Mutating an antibody Fv against a DUF1871 protein

We start with an antibody Fv that has no settled way of sitting on its target, a DUF1871 domain-containing protein from Bacteroidota. Every structure and outcome here is a computed prediction, and none has been measured at the bench.

Here is the target: MKNIIKGINQILAEWDPLDLGGDISSDEYQSYVPQIMKHIKNEKSLTYCLEQIFINNLETGYDRNNDEHKKKLAAVVEKIIKLQT

And here is the starting design: VH: EVQLQESGPSLVKPSQTLSLTCSVTGDSVTDRVRSWIRKFPGNKLEYMGYINDFGLTKYHPSLKSRISITRDTSKNQYYLQLNSVTTEDTATYYCAREHLQYWGQGTSVTVSS VL: DIVLTQSPATLSVTPGDSVSLSCRASQSVGSRLHWYQQKSHESPRLLIKYASQSLSGIPSRFSGSGSGTDFTLSINSVETEDFGMYFCQQSYESISTFGGGTKLEIK

Folding the sequences together gives this model.
Amino acid sequence: MKNIIKGINQILAEWDPLDLGGDISSDEYQSYVPQIMKHIKNEKSLTYCLEQIFINNLETGYDRNNDEHKKKLAAVVEKIIKLQT
Amino acid sequence: EVQLQESGPSLVKPSQTLSLTCSVTGDSVTDRVRSWIRKFPGNKLEYMGYINDFGLTKYHPSLKSRISITRDTSKNQYYLQLNSVTTEDTATYYCAREHLQYWGQGTSVTVSS
Amino acid sequence: DIVLTQSPATLSVTPGDSVSLSCRASQSVGSRLHWYQQKSHESPRLLIKYASQSLSGIPSRFSGSGSGTDFTLSINSVETEDFGMYFCQQSYESISTFGGGTKLEIK
């Protein structure tokens, strides 16, 4: 439980699409981890959850119709799902 | 190793467009935020703007009407275009990555008749 | 715009002296203040990030302190390679600003 939460925050902070500074830690992404935890067992719902966060809450410039953006998100989704093993 | 290298003209006439290229090696131009910074005579630094890994751009308010930052993923390059230059745009121009930890060597640009 | 005011503009010292460089922000930037060194004909070099965080490869004689509006870069026992320009930079805003710089020169 705590290891998965820490792992999700590290994955988001390493990605850091807002350039907030810090592969070390970022409080901006940590507030979304509880919401993400609700979806970690369903790849489609996790993908949708992250898309909504990146489009609406963080305004990163993510475009769900852009194939390269989707590849970057899919890699993040895969890393998060793998935390459960 | 990440490396950035600026290229472009060293002399531009007033009212023309300044166009600079940053060539990136060691990572992909879409992996991190890519910035342009300039240093004026007298050692004043100005953060001009950036393009993020999704292509979102943000610009210094004083430049917003005449600046454009773009990229070409297939060439692993990103670009600065500054329109309608004046002598006040004479500076050394740097490209930089991710919290300004990686910098190019800089390219000197003079705007003069 | 957040204005960063650096003082003094020039600091003349002898190698071995310990010095402090000041950066003052016109409004709070929290800890999002970074210090750079730039020697003649070189690109800026990041010394300290987030007010006080050290970086690998930067000599331990460099340290930073402060938060909010008042920040200090300290150099304990200046070496001959340390002479040059020092800039602070805030990243509180997405388009950051730099201070006017402090020139560290040999007395």

Binder residues are marked HC for heavy chain or LC for light chain, and are numbered sequentially along each chain, not by an antibody scheme. Each mutant is built on the best design so far, the baseline, and compared with it.

Let's begin with HC p.Arg32Ile and HC p.Glu98Phe, which together are predicted to impair binding. Charged side chains in CDR-H1 and CDR-H3 become hydrophobic, but neither design is placed reliably, so contacts cannot tell us why.

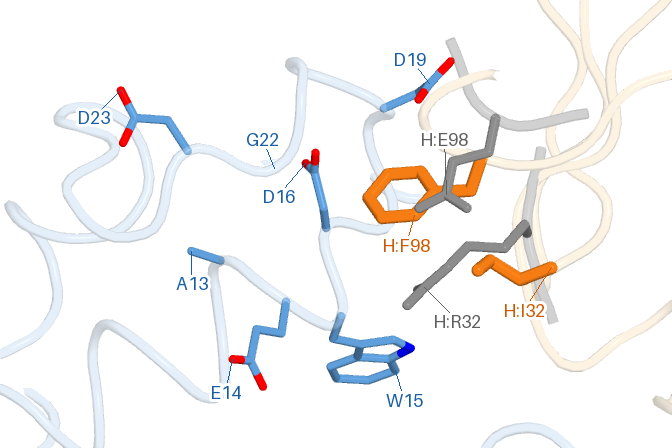
HC p.Arg32Ile and HC p.Glu98Phe, with old side chains gray, new ones orange, and target residues including Glu14, Trp15 and Asp19 blue. The close-ups each come from a single predicted structure, whose polar contacts are dashed; the description keeps to bonds found in a majority of the models.

HC p.Leu56Phe is inferior by the score. An aromatic ring replaces a branched aliphatic side chain in CDR-H2, and the Fv's position stays uncertain.

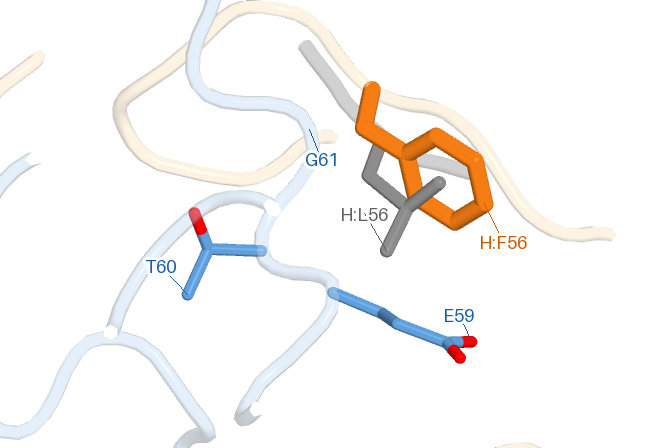
HC p.Leu56Phe with target Glu59, Thr60 and Gly61.

Now take HC p.Arg32Phe, HC p.Leu56Asp and LC p.Gln53Asp, a combination predicted to be harmful. It removes a positive charge and adds two negative ones across three loops, with no trustworthy interface to explain the result.

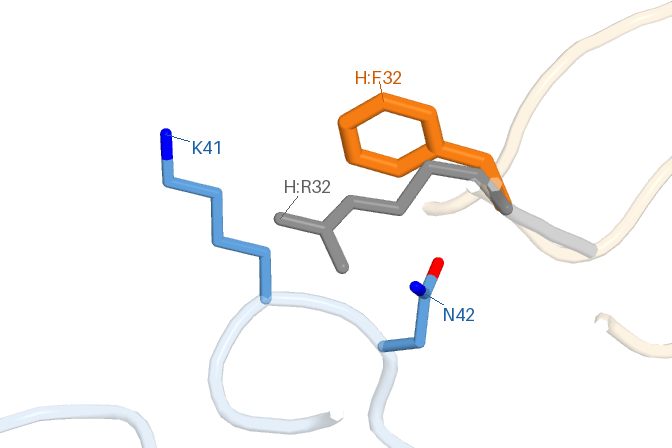
HC p.Arg32Phe with target Lys41 and Asn42, the old binder laid onto the new pose.

LC p.Lys49Gly is predicted to impair binding. Glycine at this framework position might loosen the backbone leading into CDR-L2, but that is conjecture, since the docking remains unresolved.

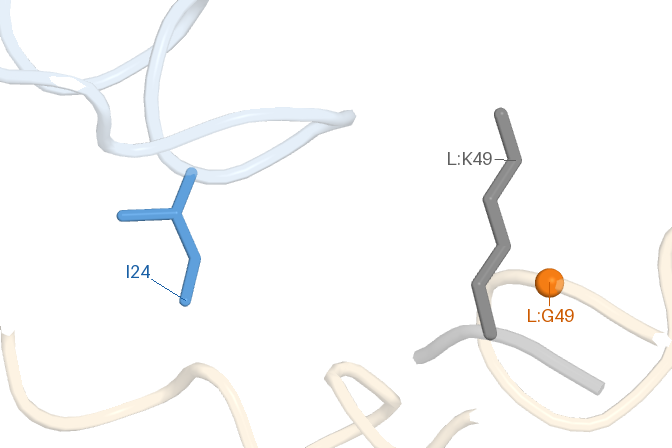
LC p.Lys49Gly with target Ile24.

The mutant combining HC p.Val33Arg, LC p.Arg32Trp and LC p.Tyr50Leu is inferior by the score. Redistributing charge and aromatic bulk among the loops yields no dependable contacts, and the starting design is still our baseline.

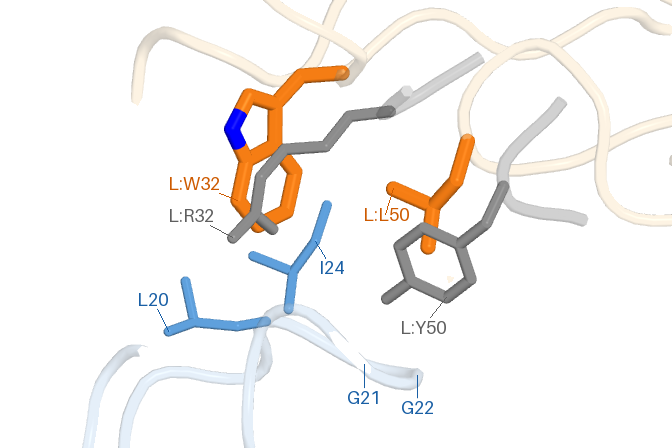
LC p.Arg32Trp and LC p.Tyr50Leu with target Leu20, Gly21, Gly22 and Ile24.

HC p.Asp53Ile is predicted to improve binding. For the first time we have a credible pose, in which the new CDR-H2 isoleucine rests against target Trp15 and Pro17. Those rings offer a largely nonpolar surface, which plausibly suits isoleucine better than a carboxylate that is costly to pull out of water. This mutant becomes the baseline.

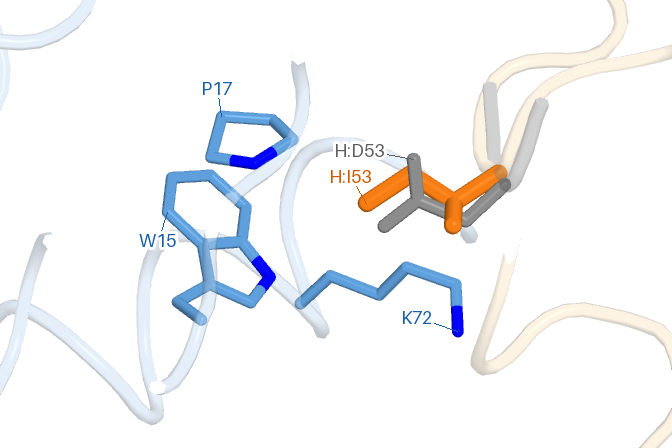
HC p.Asp53Ile with target Trp15, Pro17 and Lys72.

Next door, HC p.Phe54Ser is predicted to be very harmful. In the baseline, the phenylalanine nestles among target Trp15, Thr60, Gly61, Tyr62 and His69, and its backbone hydrogen-bonds to that histidine. With serine, the Fv can no longer be placed with confidence. The ring probably serves as an anchor, filling space that a small polar side chain leaves empty.

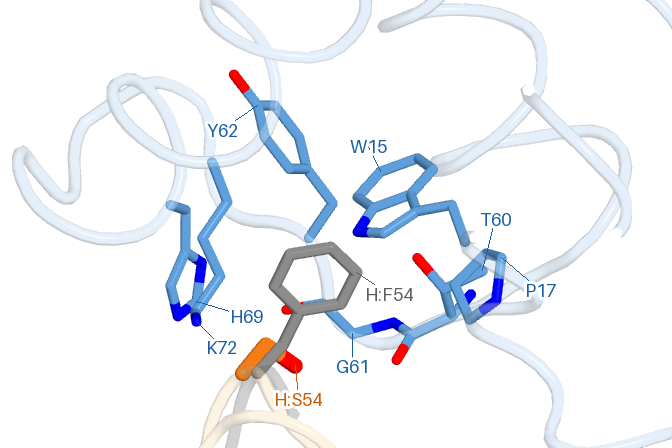
HC p.Phe54Ser laid onto the earlier pose, with target residues including Trp15, Tyr62 and His69.

Pair HC p.Thr30Glu with HC p.Phe54Leu, and the result is far inferior by the score. The CDR-H1 threonine hydrogen-bonds to target Lys72 through both backbone and side chain, whereas the mutant has no reliable pose. Leucine is hydrophobic but may lack the broad, flat surface that the patch around target Trp15 calls for. Either mutation could be responsible.

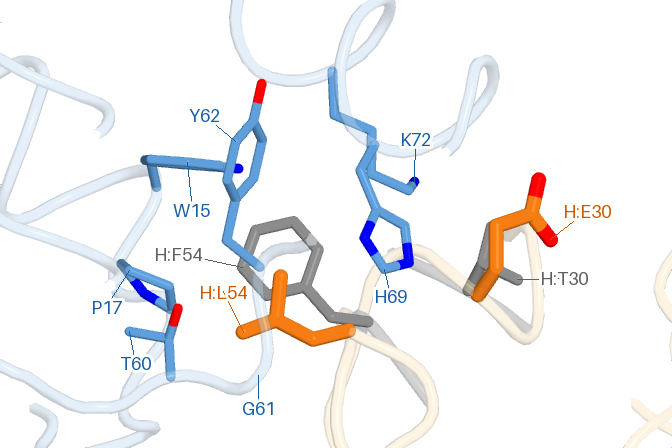
HC p.Thr30Glu and HC p.Phe54Leu laid onto the earlier pose, with target residues including Trp15, His69 and Lys72.

On the light chain, LC p.Tyr50Ile with LC p.Ser94Leu is predicted to be helpful. The CDR-L2 tyrosine hydrogen-bonds to the backbone of target Leu20 and lies against Gly21 and Ile24, while isoleucine meets target Asp23 instead. In CDR-L3, serine has no lasting partner, and leucine just grazes target Leu18. Aliphatic side chains may fit this target loop more comfortably, though we cannot divide the credit. Both mutations carry forward.

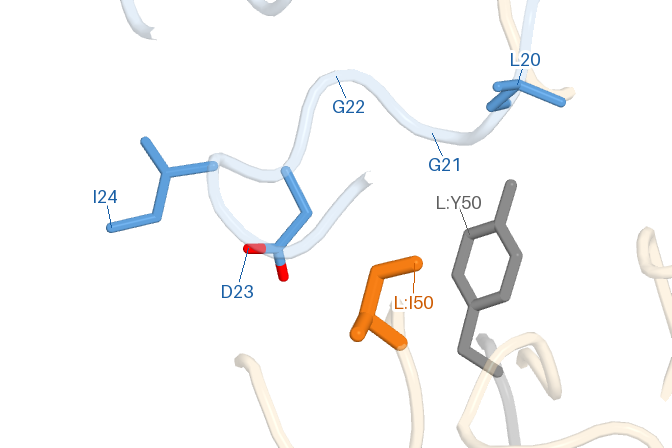
LC p.Tyr50Ile with the target loop from Leu20 to Ile24.

HC p.Ile53Val together with the reversion LC p.Ile50Tyr is predicted to impair binding severely. The baseline's HC isoleucine touches target Trp15 and Pro17, and its LC isoleucine touches target Asp23, but the mutant's placement is uncertain. We have seen LC Tyr50 in a well-defined complex, so suspicion falls on valine's shorter reach, although this pair does not isolate it.

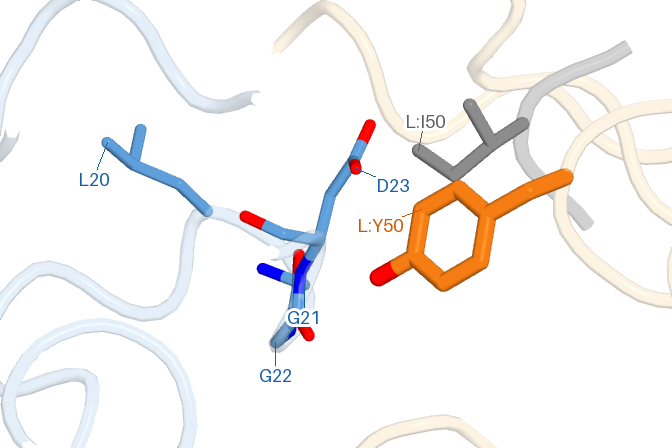
LC p.Ile50Tyr with target Leu20, Gly21, Gly22 and Asp23.

Now take HC p.Arg32Lys, HC p.Gln101Leu and LC p.Gln53Lys, a combination far superior by the score. Where HC Arg32 only brushes target Glu14 and Trp15, lysine donates a hydrogen bond to the Glu14 backbone. HC position 101 has no persistent target contact before or after, and LC position 53 gives up a hydrogen bond to target Asp23.

The Fv also moves. LC His34 comes to rest on target Ile24, while HC His99 loses its bond to the backbone of target Gly21 and LC Ile50 leaves target Asp23. The gain may reflect the new hydrogen bond or the new seating as a whole, and no single mutation can claim it. All three enter the baseline.

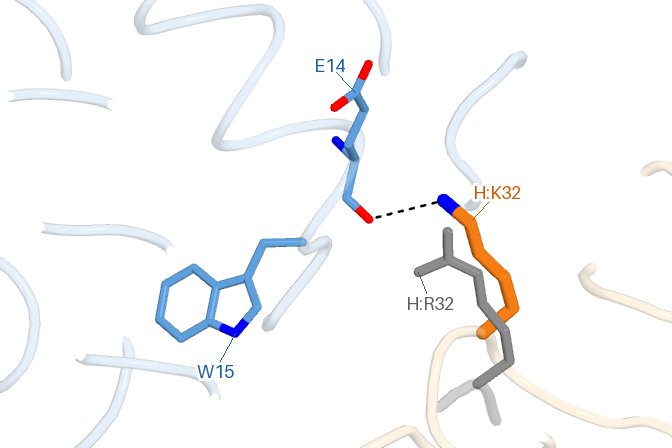
HC p.Arg32Lys with target Glu14 and Trp15.

HC p.Asn52Tyr plus LC p.Arg32Lys is predicted to be harmful. The CDR-H2 asparagine links two target loops, hydrogen-bonding to Asp19 and to the backbone of Thr60; tyrosine simply leans on target Leu18 and Thr60. In CDR-L1, lysine fails to keep arginine's salt bridge to target Glu28, suggesting that charge alone is insufficient. The shifted Fv gains some contacts, but HC Tyr50 parts from target Asp19 and HC Thr30 loses its backbone bond to target Lys72.

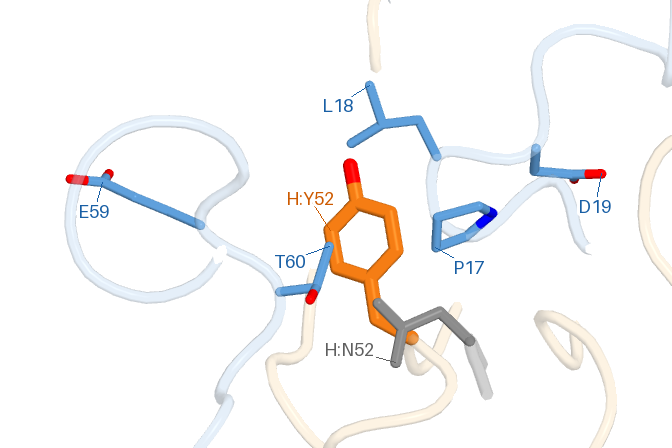
HC p.Asn52Tyr with target residues including Leu18, Asp19 and Thr60.

With HC p.Lys32Asn and HC p.Ile53Phe, binding is predicted to be greatly impaired. The baseline residues engage the target's Glu14 backbone and Trp15, respectively, and the mutant has no convincing pose. Asparagine may be too short for the first job, or phenylalanine too bulky for the second.

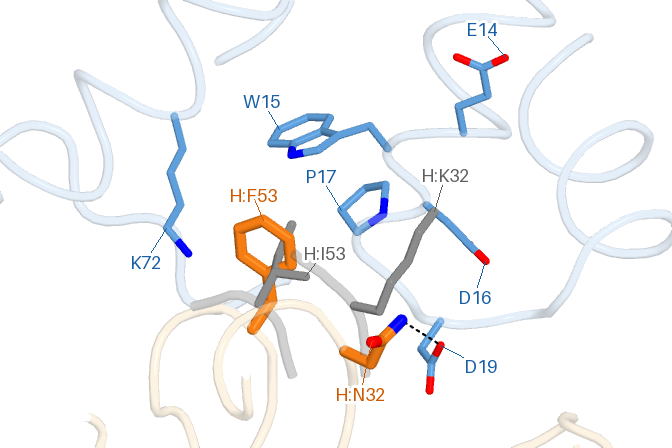
HC p.Lys32Asn and HC p.Ile53Phe with target residues including Glu14, Trp15 and Pro17.

The pair HC p.Lys32Tyr and LC p.Arg32Tyr is far inferior by the score. The HC tyrosine finds nothing to replace the bond to the backbone of target Glu14, and the LC tyrosine trades the salt bridge with target Glu28 for contact with Leu20. As the Fv repositions, LC Lys53 pairs with target Asp23, but HC Tyr50 and HC Asn52 lose their hydrogen bonds to target Asp19. Aromatic bulk seems a poor exchange for these polar links.

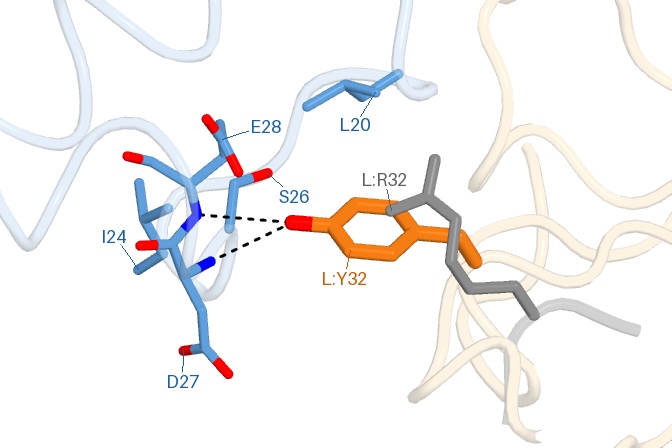
LC p.Arg32Tyr with target residues including Leu20, Ile24 and Glu28.

Together, HC p.Thr30Trp, HC p.Lys32Asn and HC p.Tyr50Ser are predicted to be very harmful. Tryptophan lies against target Lys72 and keeps the backbone bond, but threonine's side-chain bond is gone. Asparagine does not hold target Glu14, and serine loses tyrosine's hydrogen bond and packing with target Asp19. In the altered pose HC Asn52 also leaves that aspartate, and HC His99 switches from its backbone to its side chain. With so much disturbed, we cannot single out a cause.

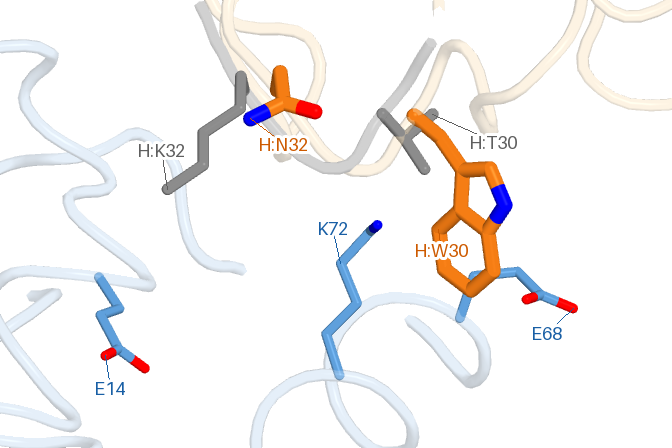
HC p.Thr30Trp and HC p.Lys32Asn with target Glu14, Glu68 and Lys72.

Combine HC p.Ile53Met, HC p.Phe54Gln and LC p.Ser91Phe, and the mutant is far inferior by the score. Both residues covering target Trp15 become more flexible, one of them polar, while a CDR-L3 serine with no stable contact becomes bulky. The docking turns uncertain, as in the other mutants lacking HC Phe54. That fits an anchoring role for the ring, though the accompanying mutations may contribute.

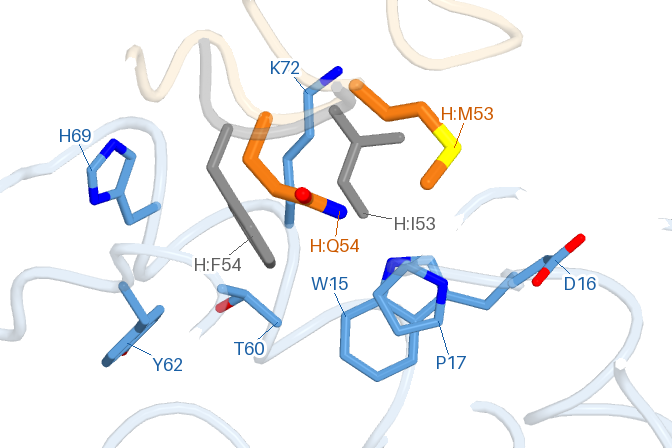
HC p.Ile53Met and HC p.Phe54Gln with target residues including Trp15, Pro17, Tyr62 and His69.

HC p.Thr30Tyr, on its own, is predicted to impair binding sharply. Locally it looks attractive: although threonine's side-chain bond to target Lys72 goes, tyrosine keeps the backbone bond, lies against target Glu68 and Lys72, and hydrogen-bonds to the glutamate's side chain and backbone. But the Fv shifts, separating HC Lys32 from target Glu14 and HC Tyr50 from target Asp19. Accommodating the larger residue apparently costs more elsewhere than it earns here.

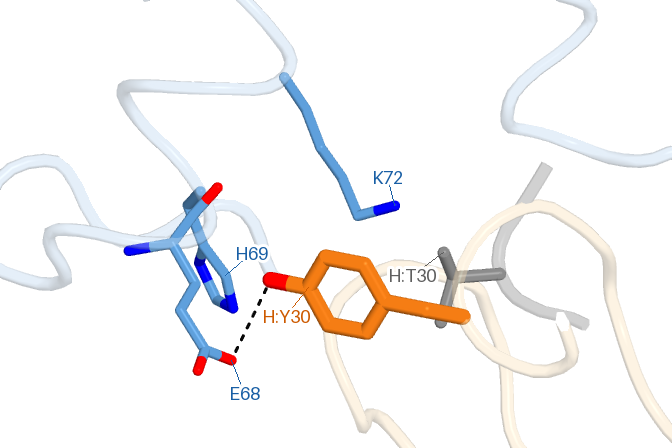
HC p.Thr30Tyr with target Glu68, His69 and Lys72.

LC p.Arg32Phe with LC p.Ser91Ile is predicted to be very harmful. Both new side chains settle on target Ile24, a reasonable hydrophobic match, where serine had no regular partner. Yet the salt bridge to target Glu28 disappears, and the changed pose breaks the bonds from HC Tyr50 and HC Asn52 to target Asp19. New contacts between HC His99 and that aspartate seem not to compensate, and the baseline stands.

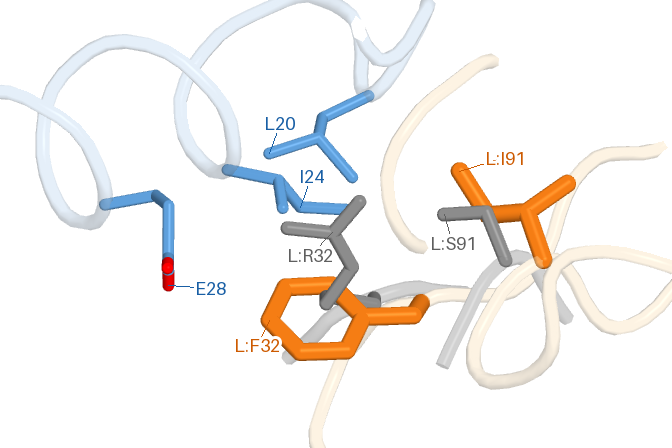
LC p.Arg32Phe and LC p.Ser91Ile with target Leu20, Ile24 and Glu28.

The best design overall, then, carries HC p.Arg32Lys, HC p.Asp53Ile, HC p.Gln101Leu, LC p.Tyr50Ile, LC p.Gln53Lys and LC p.Ser94Leu. It is far superior to the start by the score, and its interface is predicted with confidence.

Here is its sequence: VH: EVQLQESGPSLVKPSQTLSLTCSVTGDSVTDKVRSWIRKFPGNKLEYMGYINIFGLTKYHPSLKSRISITRDTSKNQYYLQLNSVTTEDTATYYCAREHLLYWGQGTSVTVSS VL: DIVLTQSPATLSVTPGDSVSLSCRASQSVGSRLHWYQQKSHESPRLLIKIASKSLSGIPSRFSGSGSGTDFTLSINSVETEDFGMYFCQQSYELISTFGGGTKLEIK

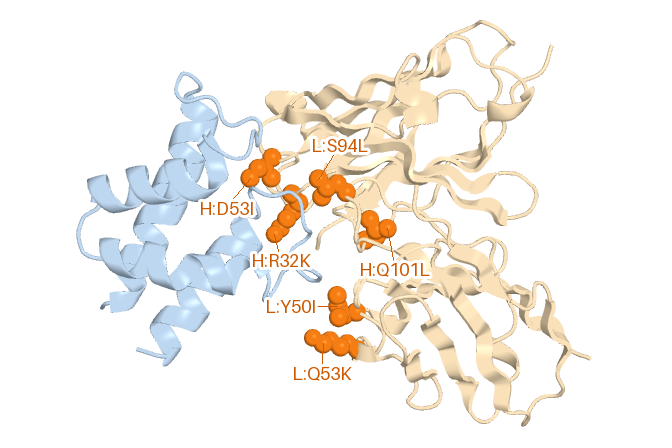
The whole final complex, with the target pale blue, the binder pale orange, and side chains that differ from the start as orange spheres.

So what does this target want from a binder? The predictions favor a hydrophobic tip on CDR-H2, with HC Ile53 against target Trp15 and the ring of HC Phe54 among target Trp15, Pro17, Thr60, Gly61, Tyr62 and His69. Single mutations support both choices. Nearby, they favor small, polar HC Thr30, which holds target Lys72 alongside a salt bridge from HC Asp31.

Around that core, the evidence comes from contacts and combined mutations. The predictions favor hydrogen-bonding partners for target Asp19, namely HC Tyr50 and HC Asn52 at its side chain and HC His99 at its backbone. They also favor long basic side chains, HC Lys32 for the backbone of target Glu14 and LC Arg32 for target Glu28, and aliphatic ones at LC Ile50 and LC Leu94, which end up against target Ile24 and Asp19, respectively.

They disfavor giving up the HC Phe54 ring, placing an acid at HC position 53, or putting large aromatics in place of the polar contacts at HC positions 30, 32 and 52 and LC position 32. Above all, they warn against buying a local contact at the price of the pose: every inferior mutant with a shifted interface here loses the link between HC Tyr50 and target Asp19, whatever it gains elsewhere.